User: What chemical problem does this site pose for a nanobody?

Model: The target, a DUF6455 family protein from Bosea, presents helices and loops where hydrophobic side chains lie among arginines. A binder must cover nonpolar surface while accommodating nearby charges. All structures and outcomes here are computed, and none is measured.

User: Here are the sequences, each numbered sequentially rather than by an antibody scheme.

Target: MFKRVQRQAGLFREMIERGCVDPGAAAKEDRGSAFAVAARLCLQCPHASACRNWLDSGVPGPAPGFCQNAAYLDHVSSISKAMIP

Starting nanobody: DVQLVESGGGLVQPGGSLRLSCAYSGSSFTVLAVDWYRQAPGKERELVAGILIGEGGAADSTNYADSVKGRFTISRDSAKNTVYLQMNSLKPEDTAVYYCNALAVVGGRLDNYWGQGTQVTVSS

Computed backbone of the complex, before any changes:
């Protein structure tokens, strides 16, 4: 059943909203391919329950160690930081 | 912008076969998953089959509703931006409008996009 895929798409959307200040800028990297790769990793992620718990906890800081997108999320948060004086 | 167009519907006898196509086009988009839904008269729209598109030569992941398992096959042609639904051993109960839905990245957003549907009628 593909309800799981739609749920995990929602998790990705929440992670981007939380960690990426400028999704438009992130979406332009490698002509959009970097963003699509990150989305695909979340759609296939085996840690959806742990991801849901982390998002609900509200704990600040970088994505947890189980997250295959931890490096990507850190990267896209820094794109916006580089533009802030 | 992403546009989806379904085709391949028609009238077929019970036990017959049809192949539906879902062609997607537009600018600056990446399709990650495609689902087929159907809606029979007086009924709610239901999920029929789905494909999660593999990247870099990775295998696609497919799933089916129990009512069509073993009779329907979802596949894709990456070169043509098209997903297919091969429908075999068709029954009158399969009569419906069939819709495709793409889960796609467009402009920094991950959203669902729908086609307008194609009619499948299974009758003697």
């Amino acid at each position: 059943m593909f309800k799981r895929v739609q749920r995990q798409a929602g998790l990705f959307r929440e992670m981007i909203e939380r960690g990426c200040v400028d999704p438009g800028a992130a979406a332009k990297e490698d002509r959009g391919s970097a963003f699509a790769v990150a989305a695909r990793l979340c759609l296939q992620c085996p840690h959806a329950s742990a991801c849901r718990n982390w998002l609900d906890s509200g704990v600040p800081g970088p994505a947890p160690g189980f997250c295959q997108n931890a490096a990507y999320l850190d990267h896209v948060s820094s794109i916006s930081k580089a533009m802030i004086p | 912008d992403v546009q989806l167009v379904e085709s391949g519907g028609g009238l077929v006898q019970p036990g017959g076969s049809l192949r539906l196509s879902c062609a997607y086009s537009g600018s600056s988009f990446t399709v990650l998953a495609v689902d087929w839904y159907r809606q029979a008269p007086g009924k709610e729209r239901e999920l029929v089959a789905g494909i999660l598109i593999g990247e870099g030569g990775a295998a696609d992941s497919t799933n089916y509703a129990d009512s069509v398992k073993g009779r329907f096959t979802i596949s894709r042609d990456s070169a043509k931006n098209t997903v297919y639904l091969q429908m075999n051993s068709l029954k009158p109960e399969d009569t419906a409008v069939y819709y495709c839905n793409a889960l796609a990245v467009v402009g920094g957003r991950l959203d669902n996009y729908w086609g307008q549907g194609t009619q499948v009628t299974v009758s003697s």

What does L110K do in the nanobody's CDR3?

Model: Predicted affinity is far lower. L110 rests against target A9 and F12, and its backbone hydrogen-bonds to target R13. The variant has no reliable pose, but lysine would plausibly bring charge onto a nonpolar patch beside an arginine.

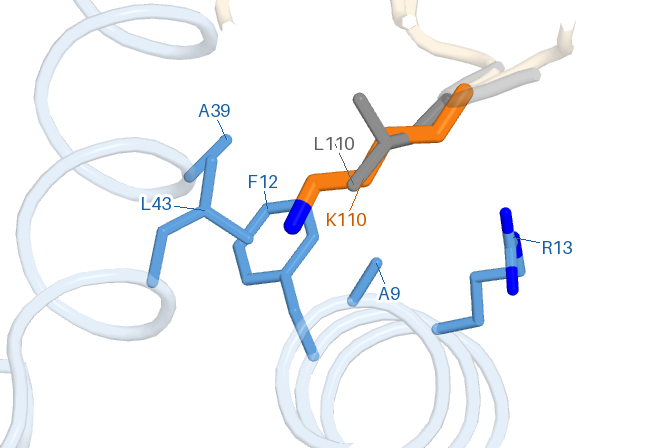
L110K laid onto the earlier pose near target A9, F12 and R13, with the old side chain gray, the new orange and target residues blue. Here and below, any dashes link polar atoms that lie close in one sampled model; the text counts only contacts that most of the models share.

User: And V105L, in the same loop?

Model: Predicted affinity is about unchanged, so valine stays. Valine touches target F35, and leucine also reaches A36 and A39, while binder T30 loses contact with target A36. The gain and loss may offset each other.

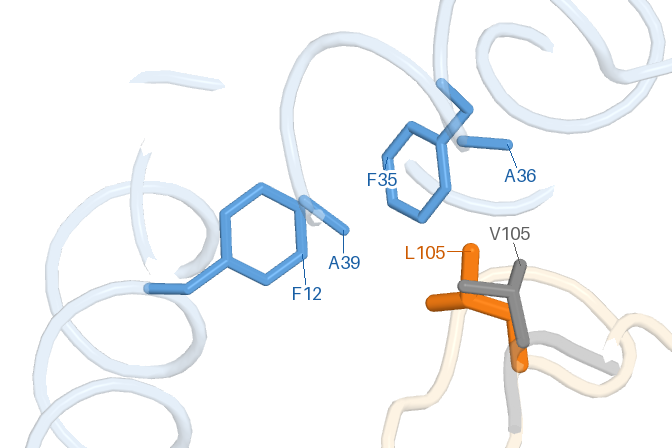
V105L with target F35, A36 and A39.

User: What about L110S?

Model: It underperforms badly in silico, with no dependable pose. Serine is uncharged but small and polar, so losing leucine's cover over target A9 and F12 seems costly in itself.

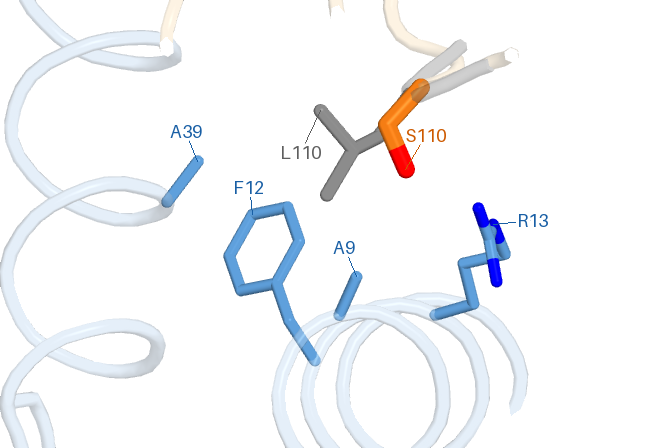
L110S laid onto the earlier pose near target A9, F12 and R13.

User: How does T30D fare in CDR1?

Model: The predicted effect is strongly negative. Threonine lies against target A36, and the variant cannot be placed with confidence. A carboxylate may be hard to bury against alanine's methyl group.

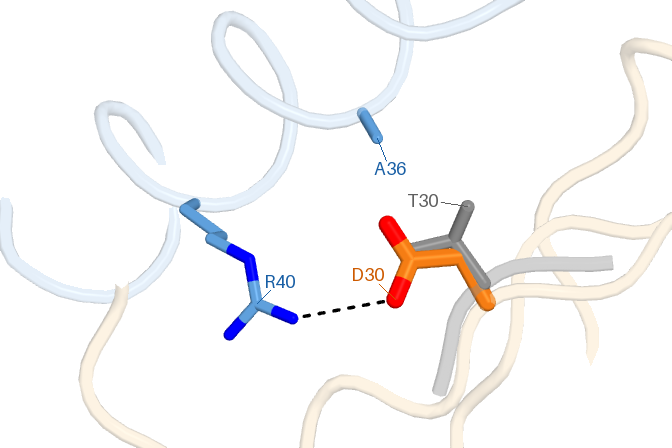
T30D with target A36 and R40.

User: Take G50T/L103K/G108P/L110Q, spanning CDR2 and CDR3.

Model: This is expected to be a much weaker binder, and its pose is uncertain. The glycines only graze the target, whereas L103 contacts target A9 and L43, and L110 covers A9 and F12. Making both leucines polar is a plausible cause, though no substitution is isolated.

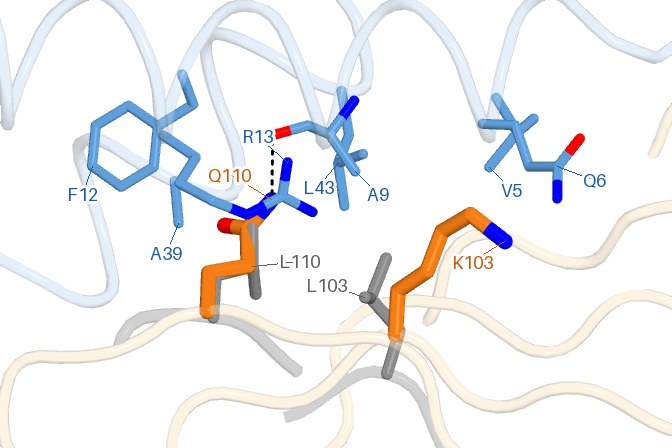
L110Q and L103K with target A9, F12, R13 and L43.

User: What does G50P do alone?

Model: It is expected to hurt greatly, and no trustworthy pose emerges. G50 merely brushes target F2, so contacts explain little. Proline may distort the nanobody's strand there.

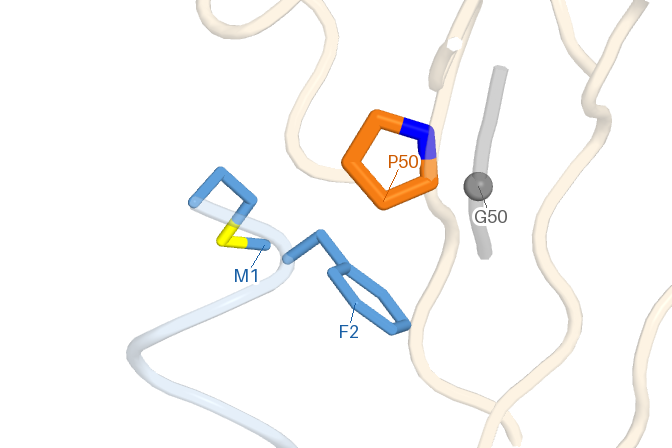
G50P with target M1 and F2.

User: How about L32R in CDR1?

Model: Predicted affinity falls sharply. Leucine sits against target A39 and L43. With no settled pose, I can only infer that a charge suits this nonpolar contact poorly, especially near target R40.

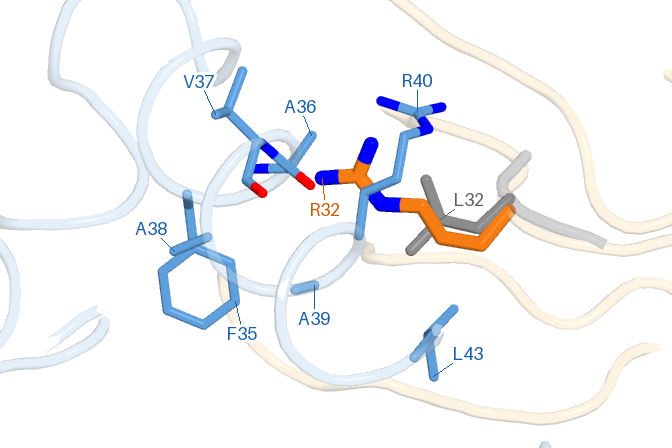
L32R laid onto the earlier pose near target A39, R40 and L43.

User: And L103I in CDR3?

Model: The predicted effect is neutral, and leucine is kept. Isoleucine retains target A9 and trades L43 for V5 and Q6. Binder D35 and N101 gain hydrogen bonds to target Q6, and binder L32 reaches target R40, but binder T30 leaves target A36. The interface seems to rearrange without net benefit.

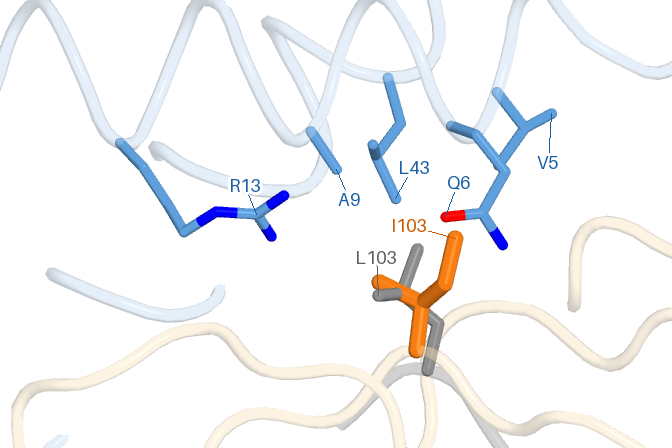
L103I with target V5, Q6, A9 and L43.

User: What happens with V105N?

Model: It underperforms by a wide margin in silico, lacking a reliable pose. Since valine and leucine both serve against target F35, that ring probably favors hydrocarbon over a polar amide.

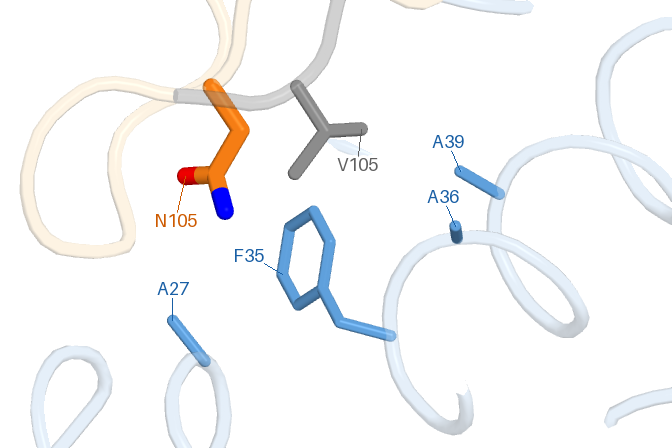
V105N with target F35, A36 and A39.

User: What of G50W/L52F/I53W/L110D?

Model: The predicted effect is heavily negative, with the pose unresolved. G50 and L52 have only glancing contacts, and the I53 backbone hydrogen-bonds to target R40. Aromatics could crowd CDR2, and aspartate removes leucine's cover of target A9 and F12, but these effects cannot be separated.

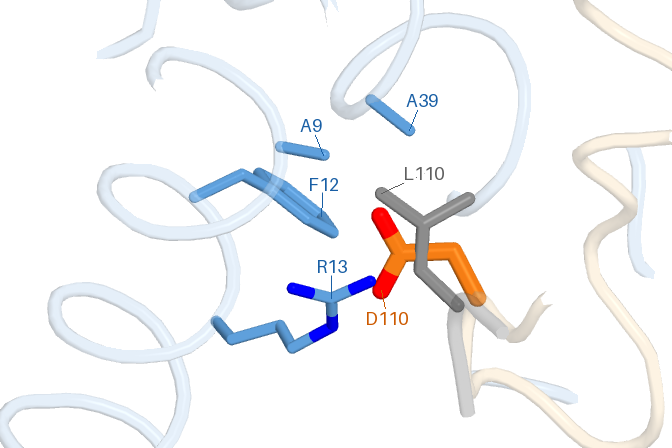
L110D laid onto the earlier pose near target A9, F12 and R13.

User: And L52T by itself?

Model: A far weaker binder is expected, with no convincing pose. L52 only skims target L43 and Q44, so contacts do not explain a loss this large. Leucine may help support CDR2's shape.

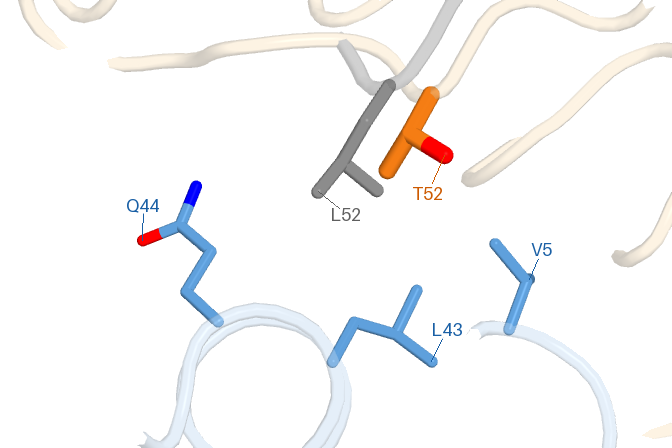
L52T with target L43 and Q44.

User: How does V31I/D35N/E55Y/G108E, across all three CDRs, compare?

Model: Predicted affinity is lower, and the pose is uncertain. Binder E55 gives up its salt bridge to target R40, while the other positions hardly touched the target. That bridge may matter, but the round cannot assign blame.

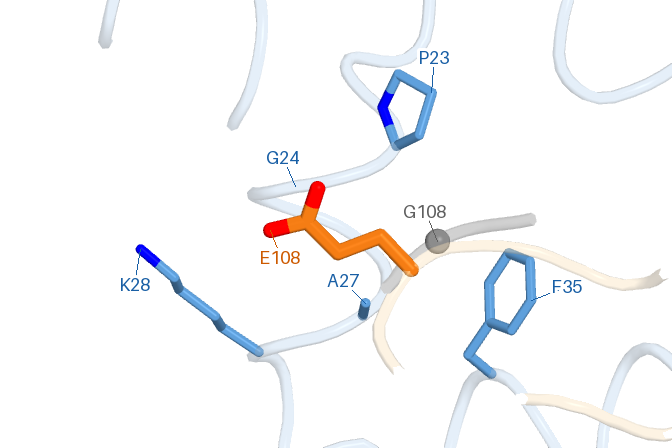
G108E with target P23, A27 and F35.

User: What about D35S, at the end of CDR1?

Model: It outperforms the start in silico and becomes the running best. Aspartate grazes target F2 and Q6, and serine only F2, so no new contact explains the gain. Removing a partly buried charge might contribute.

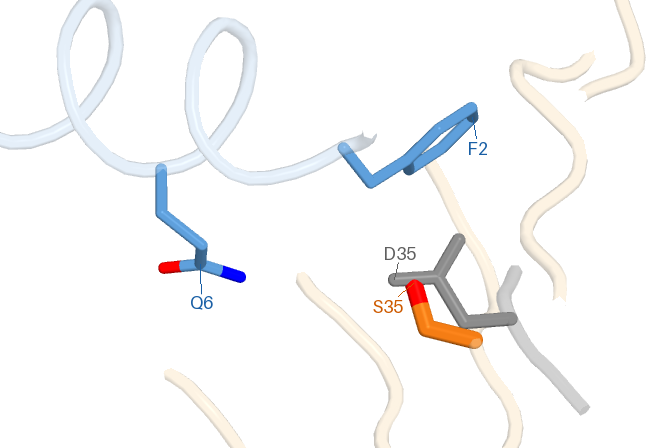
D35S with target F2 and Q6.

User: On that background, what does T30L/G50M/E55G/L103Y do?

Model: The combination is expected to hurt, so it is dropped. Binder M50 meets target F2 and V5, and binder Y103 trades target L43 for V5 and Q6. However, binder L30 only brushes target A36, the E55 salt bridge goes, and binder N112 loses its hydrogen bond to target Q6. The losses may outweigh the added packing.

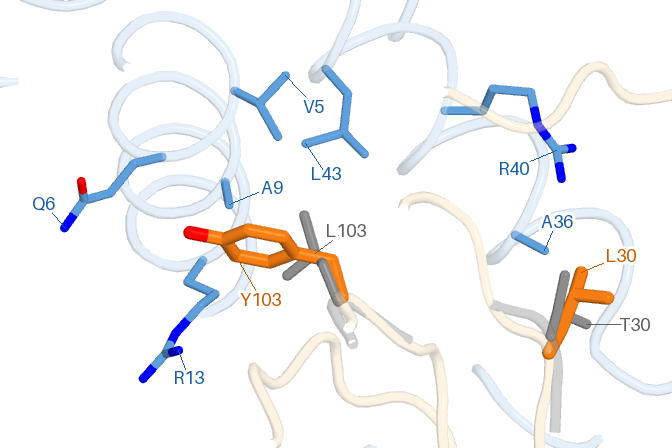
L103Y and T30L with target V5, Q6, A9, A36 and L43.

User: And T30Y?

Model: Predicted affinity is higher, making this the running best. Threonine contacted only target A36. Tyrosine also lies along target G32 and S33 and hydrogen-bonds to the backbone of R31 and S33, although binder N63 loses target F2. A long ring with a polar tip seems well suited to this exposed backbone.

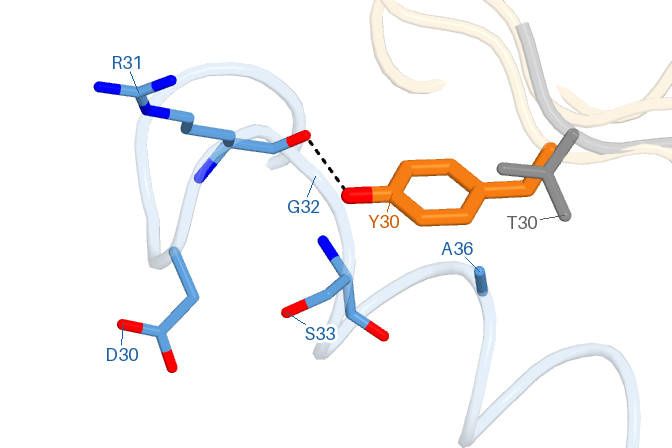
T30Y with target R31, G32, S33 and A36.

User: What does S35D/A58Y/R109Y/N112G do on top of that?

Model: It is expected to be a much stronger binder, and all four substitutions are carried forward, restoring D35. In CDR2, Y58 reaches target Q44, where alanine had no steady contact. In CDR3, Y109 meets target P23 as arginine did, and G112 gives up the hydrogen bond to target Q6.

Binder S28 and Y37 gain hydrogen bonds to the backbone of target R31 and M1, respectively, while binder L52 and L103 lose target Q44 and A9. Added aromatic surface and less positive charge could both help, but no substitution can be credited alone.

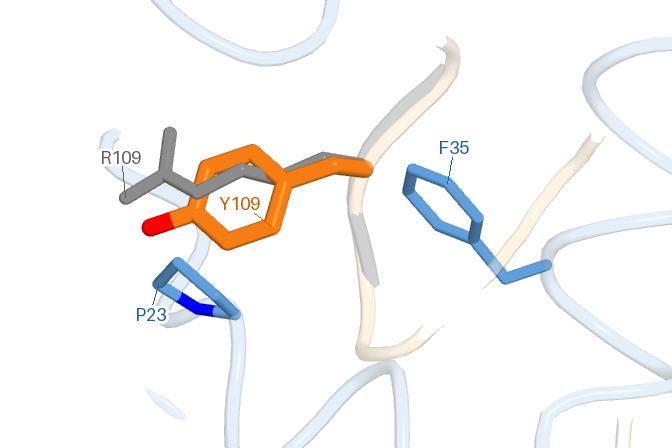
R109Y with target P23 and F35.

User: What about L32E?

Model: It underperforms the running best severely in silico. Glutamate keeps target L43, loses A39, and forms a salt bridge and a hydrogen bond with R40. The binder I53 backbone bond moves from target R40 to Q44. Since arginine also fares poorly at binder position 32, burying either charge probably costs more than pairing repays.

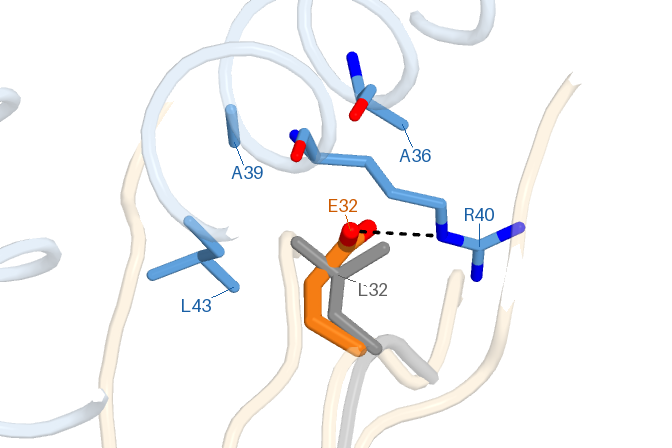
L32E with target A39, R40 and L43.

User: Which design is best overall?

Model: The one carrying T30Y/A58Y/R109Y/N112G, which far outperforms the start in silico and has a confidently predicted interface.

Its sequence: DVQLVESGGGLVQPGGSLRLSCAYSGSSFYVLAVDWYRQAPGKERELVAGILIGEGGYADSTNYADSVKGRFTISRDSAKNTVYLQMNSLKPEDTAVYYCNALAVVGGYLDGYWGQGTQVTVSS

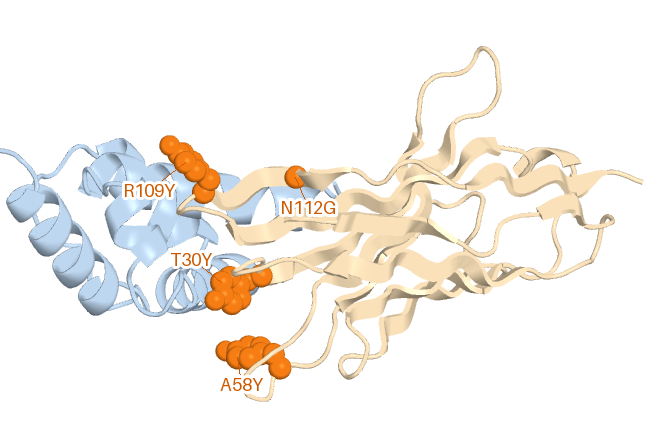
The final complex, with the target pale blue, the binder pale orange and side chains that differ from the start as orange spheres.

User: So what does this target want from a binder?

Model: The predictions favor a hydrophobic core: binder L32 against target A39, R40 and L43, valine or leucine at binder 105 against target F35, and binder L110 against target A9 and F12. Binder 103 accepts leucine or isoleucine, L52 is worth keeping, and framework L47 covers target M1 and F2.

Around that core they favor tyrosine at binder 30, reaching the target's loop backbone, with backbone hydrogen bonds from binder I53 and L110 to target R40 and R13. Tyrosines at binder 58 and 109 are supported only as part of a group.

They disfavor charge at binder 32, even with a salt bridge, polar side chains at 105 and 110, aspartate at 30, proline at 50 and threonine at 52.